The target is a gliding motility-associated C-terminal domain-containing protein from a Bacteroidota bacterium.

Target sequence: MHTINIASTLLVLAPNVFTPNGDGKNDTFTLVVKGAKTFQVSIVNRWGIQIHAWEKGNDMHWDGHTVTGQECSQGVYYYTITGVLENGEAFKQGSLHLMR

The binder starts as this 80-residue minibinder: SPSPEDIATPEEAKEIYEIVAVIGTPESRAKVERIIKRGGGKRALRAARRLYAVYKDNPEHKDVIQEALNEALDDLLAAS

Folding the sequences together gives this model.
């Protein structure tokens, strides 16, 4: 029997650091999310100000720019992922380093 | 219709296939061949590189990353 396995919990895979310098290596912060049909991602800076967000499926990367296209400074950022599971909502949080 | 700036060079195509040999499946390779033939190779390269970066830090989750790669490749095929 072959079925698509949906995890009972939210799994989030991400690199710890990205370097958006245009060399093709680690240029984006990419998330792989498993266990949810839909989810929302929010990126906040060290002061808790939301600087980027996305709410839809397969475009699961951040290039280090604000929603208006400005480059974000080097430093620590935080992400929150809210996913819709079979039995309710789940949250996952983490940190990442933007290095230049 | 595919944009000329999305066409992969031979070196870029080789990199896609190298990544797929590590984190992909035979289905992934077939999808990549179709995308490259239709002129979307640079988009396939960007998707492959992003998932390889995740794989490097999460090698124990290769199966999940393979699923994500196939989904990304399917989206590229649907968009063209």

The site on the target combines strand residues (Leu11, Leu13, Val32 and Lys34) with loops that include Ala14 to Asn16, Gly22 to Asn26, Thr28 to Leu31, and His61. All structures here are predicted, and every effect on binding is computed from them rather than measured. Each design mutates the running best, which at first is the starting binder.

What happens with Glu67Gln, in the binder's helix 4?

Result: The design ranks worse than the start. Glu67 forms a salt bridge with target Lys34, and with glutamine the binder has no reliably predicted placement. Glutamine is similar in size but neutral, which suggests that the negative charge matters.

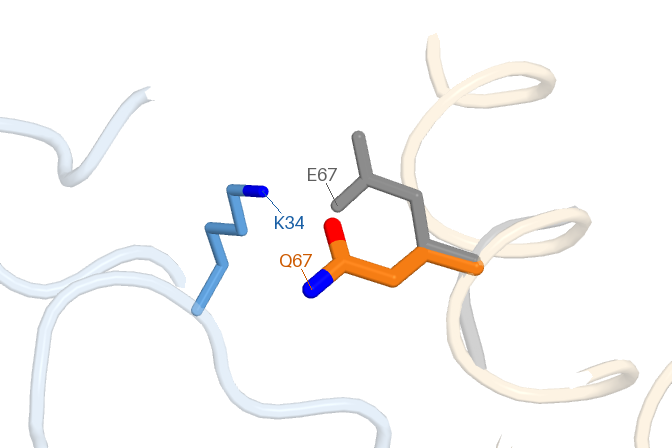
Glu67Gln overlaid on the earlier pose near target Lys34, with the old side chain gray, the new one orange and the target blue. Each close-up shows one of several predicted models, with close polar atoms joined by dashes; some don't hold up in repeat predictions, and the text doesn't count them.

How does Val64Arg, also in helix 4, fare?

Result: It underperforms in silico. Val64 rests against target Leu11, Leu13 and Lys34, while the arginine design's contacts are uncertain. A long, positive side chain is probably a poor match for two leucines and a lysine of like charge.

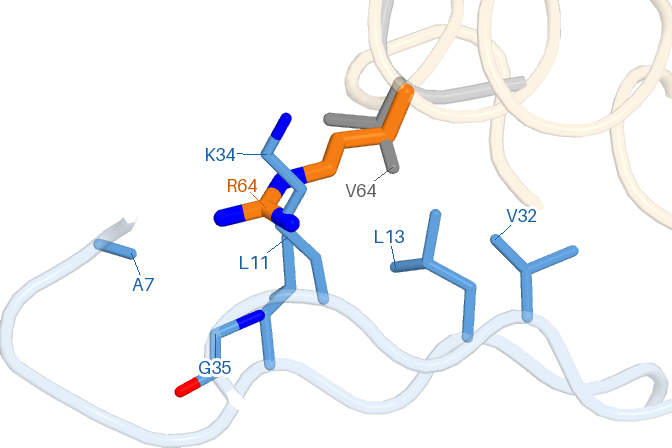
Val64Arg overlaid on the earlier pose, with target residues including Leu11, Leu13, Val32 and Lys34.

What does Lys56Ser do in helix 3?

Result: The calculation disfavors it, and the start remains the running best. Lys56 only grazes target Asn26, yet with serine the complex cannot be modelled with confidence. So faint a contact does not explain the loss.

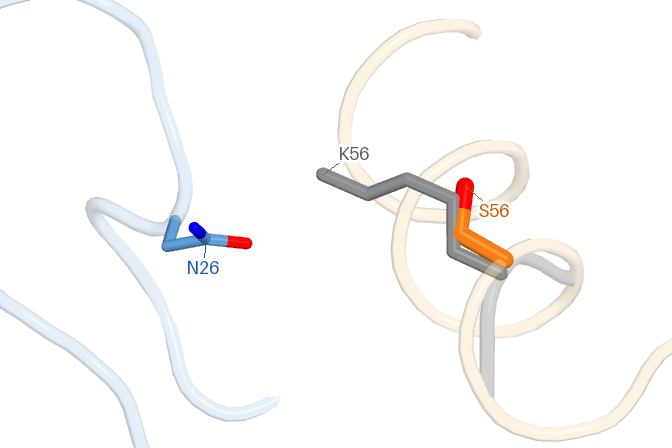
Lys56Ser overlaid on the earlier pose near target Asn26.

How does Lys42Arg, in helix 3, compare?

Result: This design ranks better and becomes the running best, so Arg42 is carried forward. The mutation keeps the positive charge, and neither side chain touches the target consistently, leaving the gain unexplained by contacts.

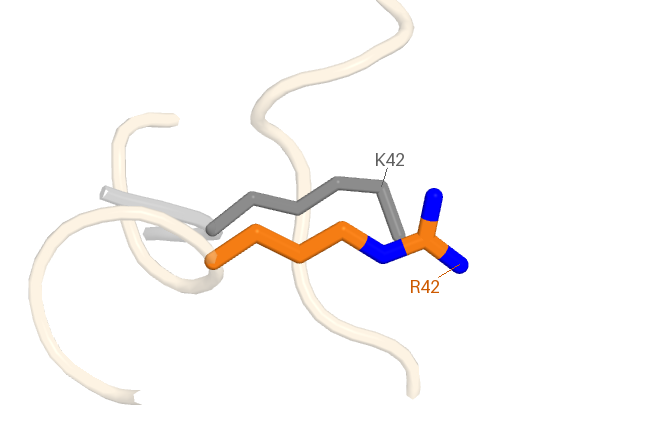
Lys42Arg, with no target residue near enough to draw.

What comes of combining Val54Ile in helix 3 with Val64Met and Ile65Leu in helix 4?

Result: The combination ranks far worse. All three original residues lie against target Leu13, with Val54 also meeting target Thr30 and Val32, and Val64 target Leu11 and Lys34. The new design has no dependable placement. Its replacements are all still hydrophobic, so size and shape may matter here, though no single mutation can be blamed.

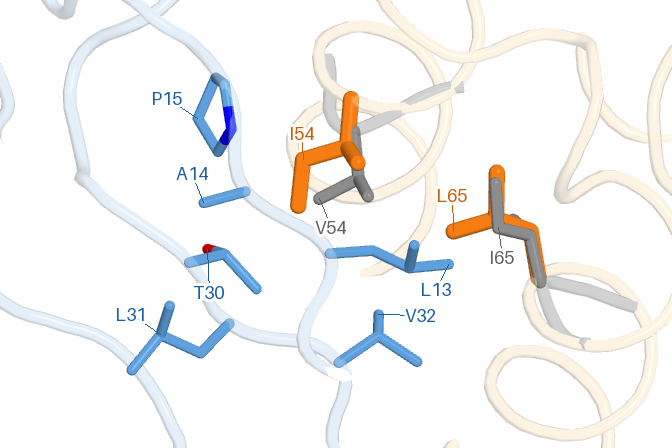
Val54Ile and Ile65Leu overlaid on the earlier pose, with target residues including Leu13, Pro15, Thr30 and Val32.

What is the effect of Arg49Trp, in helix 3?

Result: It outperforms the running best in silico by a wide margin, and Trp49 is kept alongside Arg42. Arg49 lies against target Gly24 and hydrogen-bonds to its backbone, whereas Trp49 rests on target Lys25. Binder Arg50 gains a hydrogen bond and packing with target Thr28, and binder Val54 trades target Thr30 for Pro15. The broad indole ring plausibly suits the hydrocarbon stretch of the lysine, and removing a positive charge beside that lysine may also help.

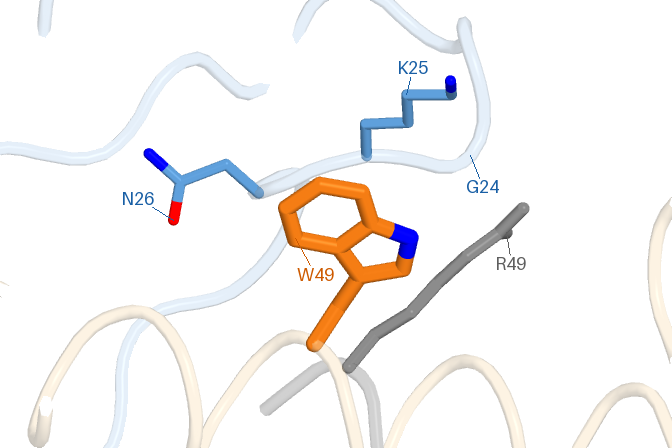
Arg49Trp with target Gly24, Lys25 and Asn26.

How does helix 4 take Glu67Met?

Result: The design is strongly disfavored by the calculation. Methionine is long and flexible but cannot reproduce glutamate's salt bridge to target Lys34, and the predicted complex becomes unreliable. As with glutamine, the missing charge is a likely cause.

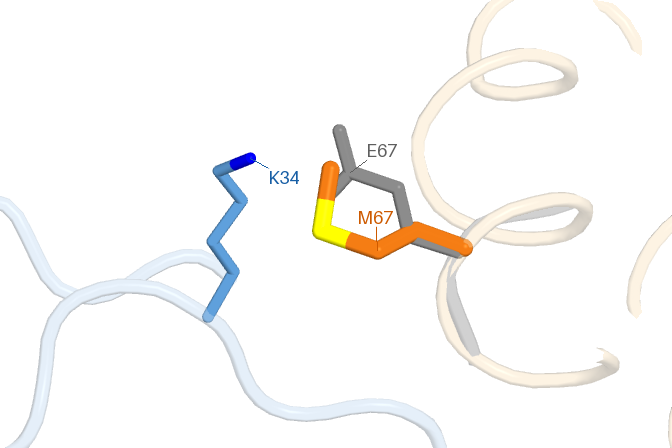
Glu67Met overlaid on the earlier pose near target Lys34.

What happens when Glu15Val in helix 1, Arg50Ser in helix 3 and Ala68Gln in helix 4 come together?

Result: The design underperforms badly in silico. In the running best, Glu15 forms a salt bridge with target Lys25, and Ala68 sits against target Val32. Arg50 hydrogen-bonds to target Thr28 and lies along the target's Thr28, Thr30 and His61. No trustworthy arrangement emerges after the mutations. Lost charge at 15, lost reach at 50 and polar bulk at 68 could each contribute.

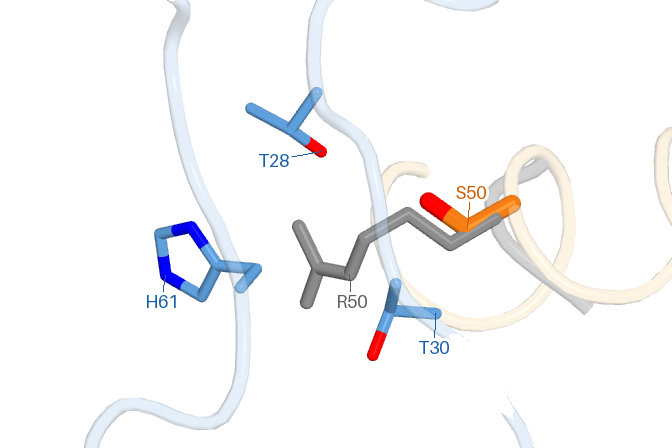
Arg50Ser overlaid on the earlier pose near target Thr28, Thr30 and His61.

What does Glu67Tyr do in helix 4?

Result: It ranks far worse. A neutral aromatic ring replaces the carboxylate that pairs with target Lys34, and the binder's position is left in doubt. Amide, aliphatic and aromatic replacements all lose ground here, which strengthens the inference that this position needs its charge.

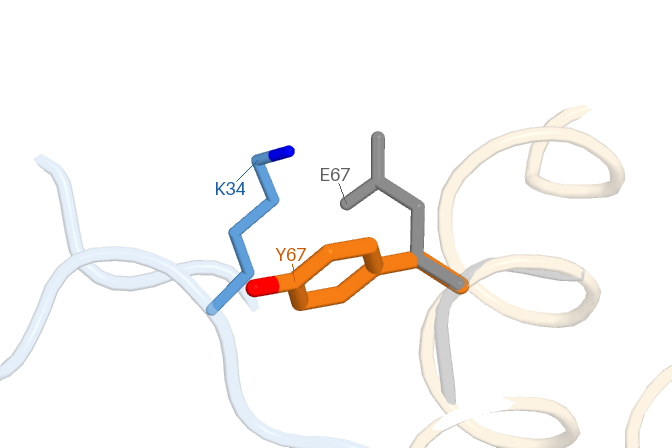
Glu67Tyr overlaid on the earlier pose near target Lys34.

How do Glu15Ile, Arg50Leu and Glu67Tyr, in helices 1, 3 and 4, fare as a set?

Result: The calculation disfavors them heavily. The new side chains cannot make the salt bridges to target Lys25 and Lys34 or Arg50's hydrogen bond to target Thr28, and no convincing complex is predicted. Glu67Tyr causes a large drop by itself, so this design says little about the other two mutations.

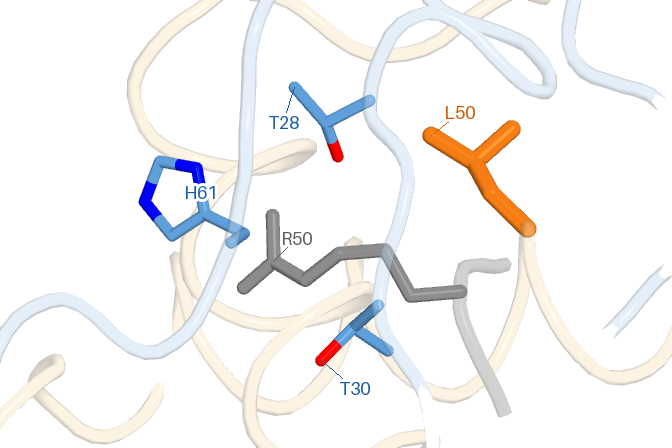
Arg50Leu overlaid on the earlier pose near target Thr28, Thr30 and His61.

What follows from His61Lys, in the binder's loop between helices 3 and 4?

Result: This design ranks far below the running best. The binder's histidine ring lies against target Leu11 and Leu13, while the lysine design yields no contacts that can be trusted. A flexible, charged chain probably covers these nonpolar residues less well than a flat ring does.

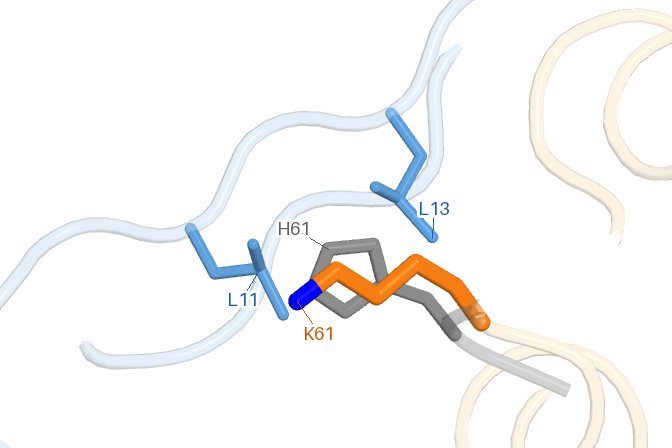
The binder's His61Lys with target Leu11 and Leu13.

How does Glu15Gln, in helix 1, compare?

Result: It underperforms in silico. Glu15 pairs with target Lys25, but Gln15 makes no lasting contact with the target, and binder Val54 also loses touch with target Pro15. Since the mutation removes the charge while roughly preserving shape, this salt bridge appears to be useful too.

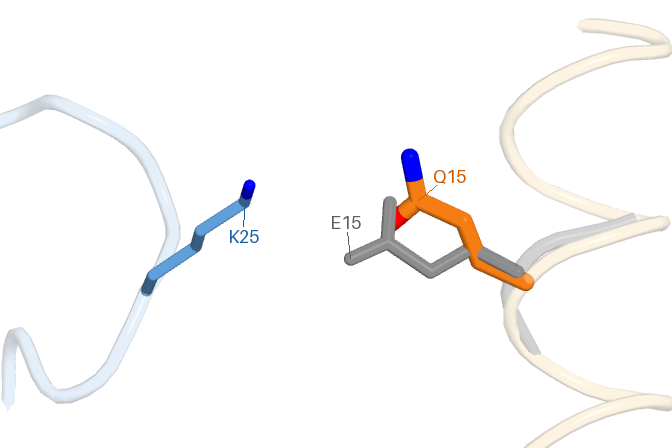
Glu15Gln with target Lys25.

What is the effect of Ala53Val, in helix 3?

Result: The design ranks far worse. Ala53 sits against target Pro15. Valine keeps that contact and also reaches target Asn26, but binder Arg50 loses its packing against target Thr28. The branched side chain may nudge the helix out of its close fit, a reminder that an added contact can come at a cost elsewhere.

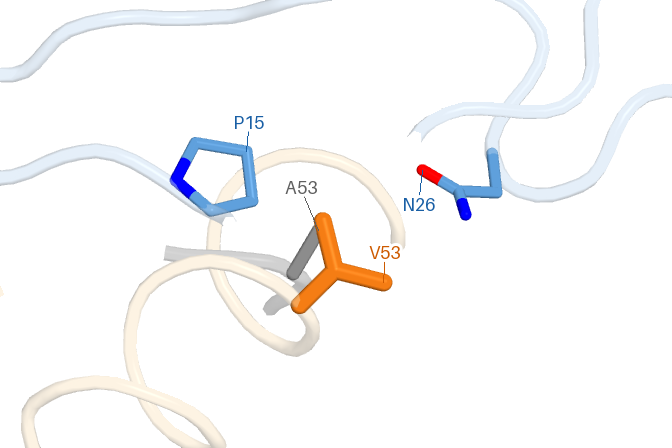
Ala53Val with target Pro15 and Asn26.

What comes of Asp57Asn in helix 3, His61Tyr in the following loop and Asp75Ser in helix 4?

Result: The calculation favors this design, and all three mutations join the running best. Asp57 touches target Asn16 and hydrogen-bonds to it, backbone included. Asn57 still touches Asn16 but hydrogen-bonds to the backbone of target Ala14 instead. Tyr61 covers target Leu11 and Leu13 as histidine does, and position 75 merely brushes the target, at Gly57 before and Asn58 after.

Elsewhere, binder Glu15, Leu45 and Trp49 gain packing against target Lys25, Gly24 and Asn26, respectively, while binder Val64 loses target Leu11. Asparagine can donate a hydrogen bond to a backbone carbonyl, and tyrosine offers the leucines a larger ring. Either could help, but the credit cannot be divided among the three mutations.

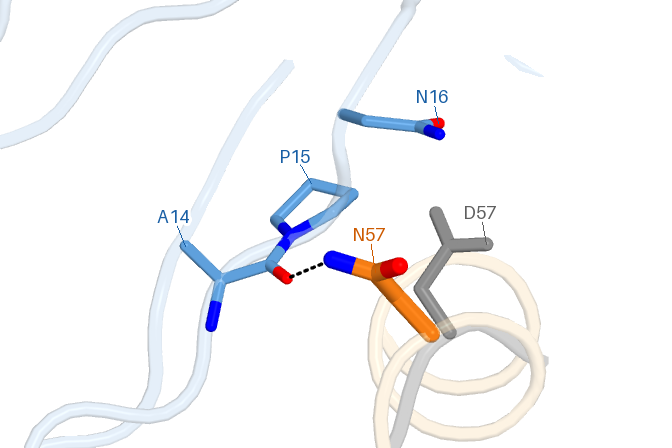
Asp57Asn with target Ala14, Pro15 and Asn16.

What does Leu76Ile do in helix 4?

Result: It ranks worse. Neither side chain has a stable contact with the target, yet binder Glu15, Leu45 and Ala53 lose their packing against target Lys25, Gly24 and Pro15, respectively. The effect seems indirect, perhaps because isoleucine branches close to the backbone and alters how the helices sit together.

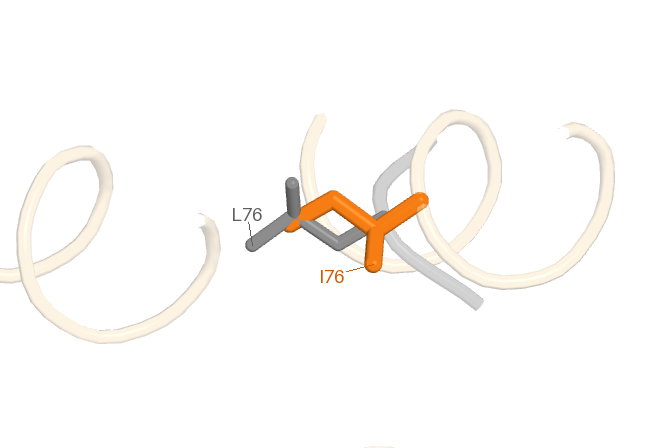
Leu76Ile, with no target residue near enough to draw.

What happens with Glu15Gly in helix 1 plus Val64Ile and Ala68Ile in helix 4?

Result: The design greatly underperforms in silico. In the running best, Glu15 pairs with and lies along target Lys25, Val64 meets target Leu13 and Lys34, and Ala68 meets target Val32. After the mutations, the binder cannot be placed with any certainty. Glycine gives up the salt bridge and the isoleucines may crowd the target's strands, but these effects are not separated.

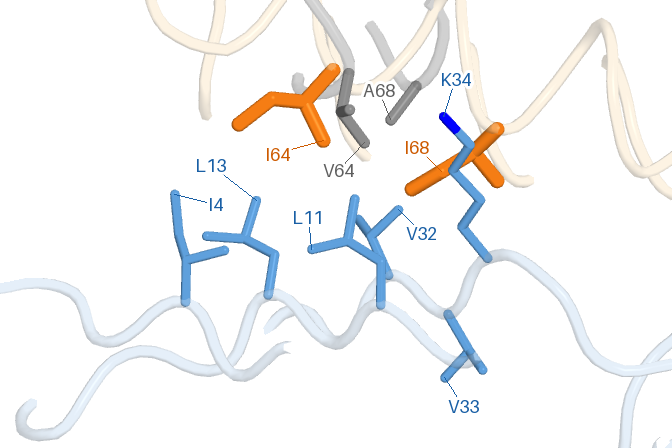
Val64Ile and Ala68Ile with target residues including Leu11, Leu13, Val32 and Lys34.

How does Arg46Tyr, in helix 3, fare?

Result: It is strongly disfavored by the calculation. Arg46 makes only glancing contact with target Gly24 and Thr28, yet the tyrosine design gives no reliable complex. Those contacts do not account for so large a drop, although losing a positive charge near target Asp27 might play a part.

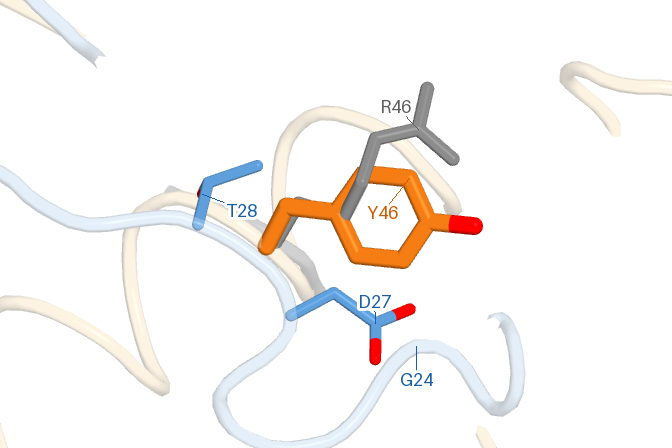
Arg46Tyr overlaid on the earlier pose near target Gly24, Asp27 and Thr28.

The best design overall carries Lys42Arg, Arg49Trp, Asp57Asn, His61Tyr and Asp75Ser. It ranks far better than the start, and its interface is predicted with confidence.

Final sequence: SPSPEDIATPEEAKEIYEIVAVIGTPESRAKVERIIKRGGGRRALRAAWRLYAVYKNNPEYKDVIQEALNEALDSLLAAS

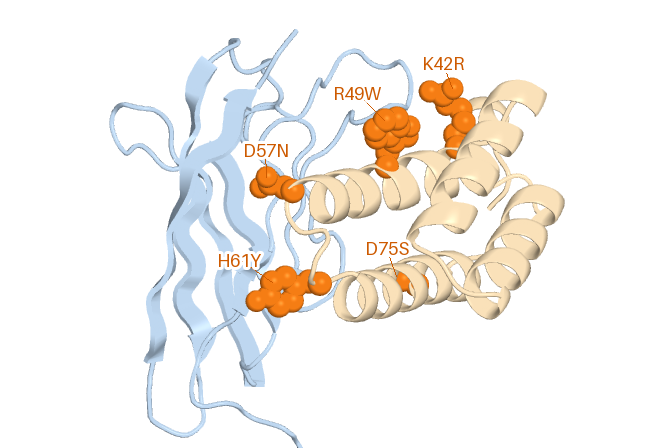
The whole final complex, with the target pale blue, the binder pale orange and the side chains that differ from the start as orange spheres.

Against this target, the predictions favor a closely fitted, largely nonpolar surface over the strands. Binder Val54, Tyr61, Val64 and Ile65 gather around target Leu13, and binder Ala68 meets target Val32. Position 61 does better with a ring than with lysine, and position 64 better with valine than with arginine. They also favor glutamates at binder positions 15 and 67, paired with target Lys25 and Lys34.

Along the target's loops, the clearest preference is for tryptophan at binder position 49, against target Lys25 and Asn26, along with a small alanine at 53, against target Pro15. The favored design also sets Leu45 against target Gly24, extends Arg50 across target Thr28, Thr30 and His61, and offers hydrogen bonds from its own Asn57 and Asn58 to the backbone of target Ala14, though none of these positions is tested alone.

The predictions argue against neutralizing either glutamate, placing positive charge over the target's leucines, enlarging Ala53 to valine or reshaping several residues of the nonpolar surface at once. They also favor keeping binder Arg42, Arg46, Lys56 and Leu76, even though these touch the target little or not at all.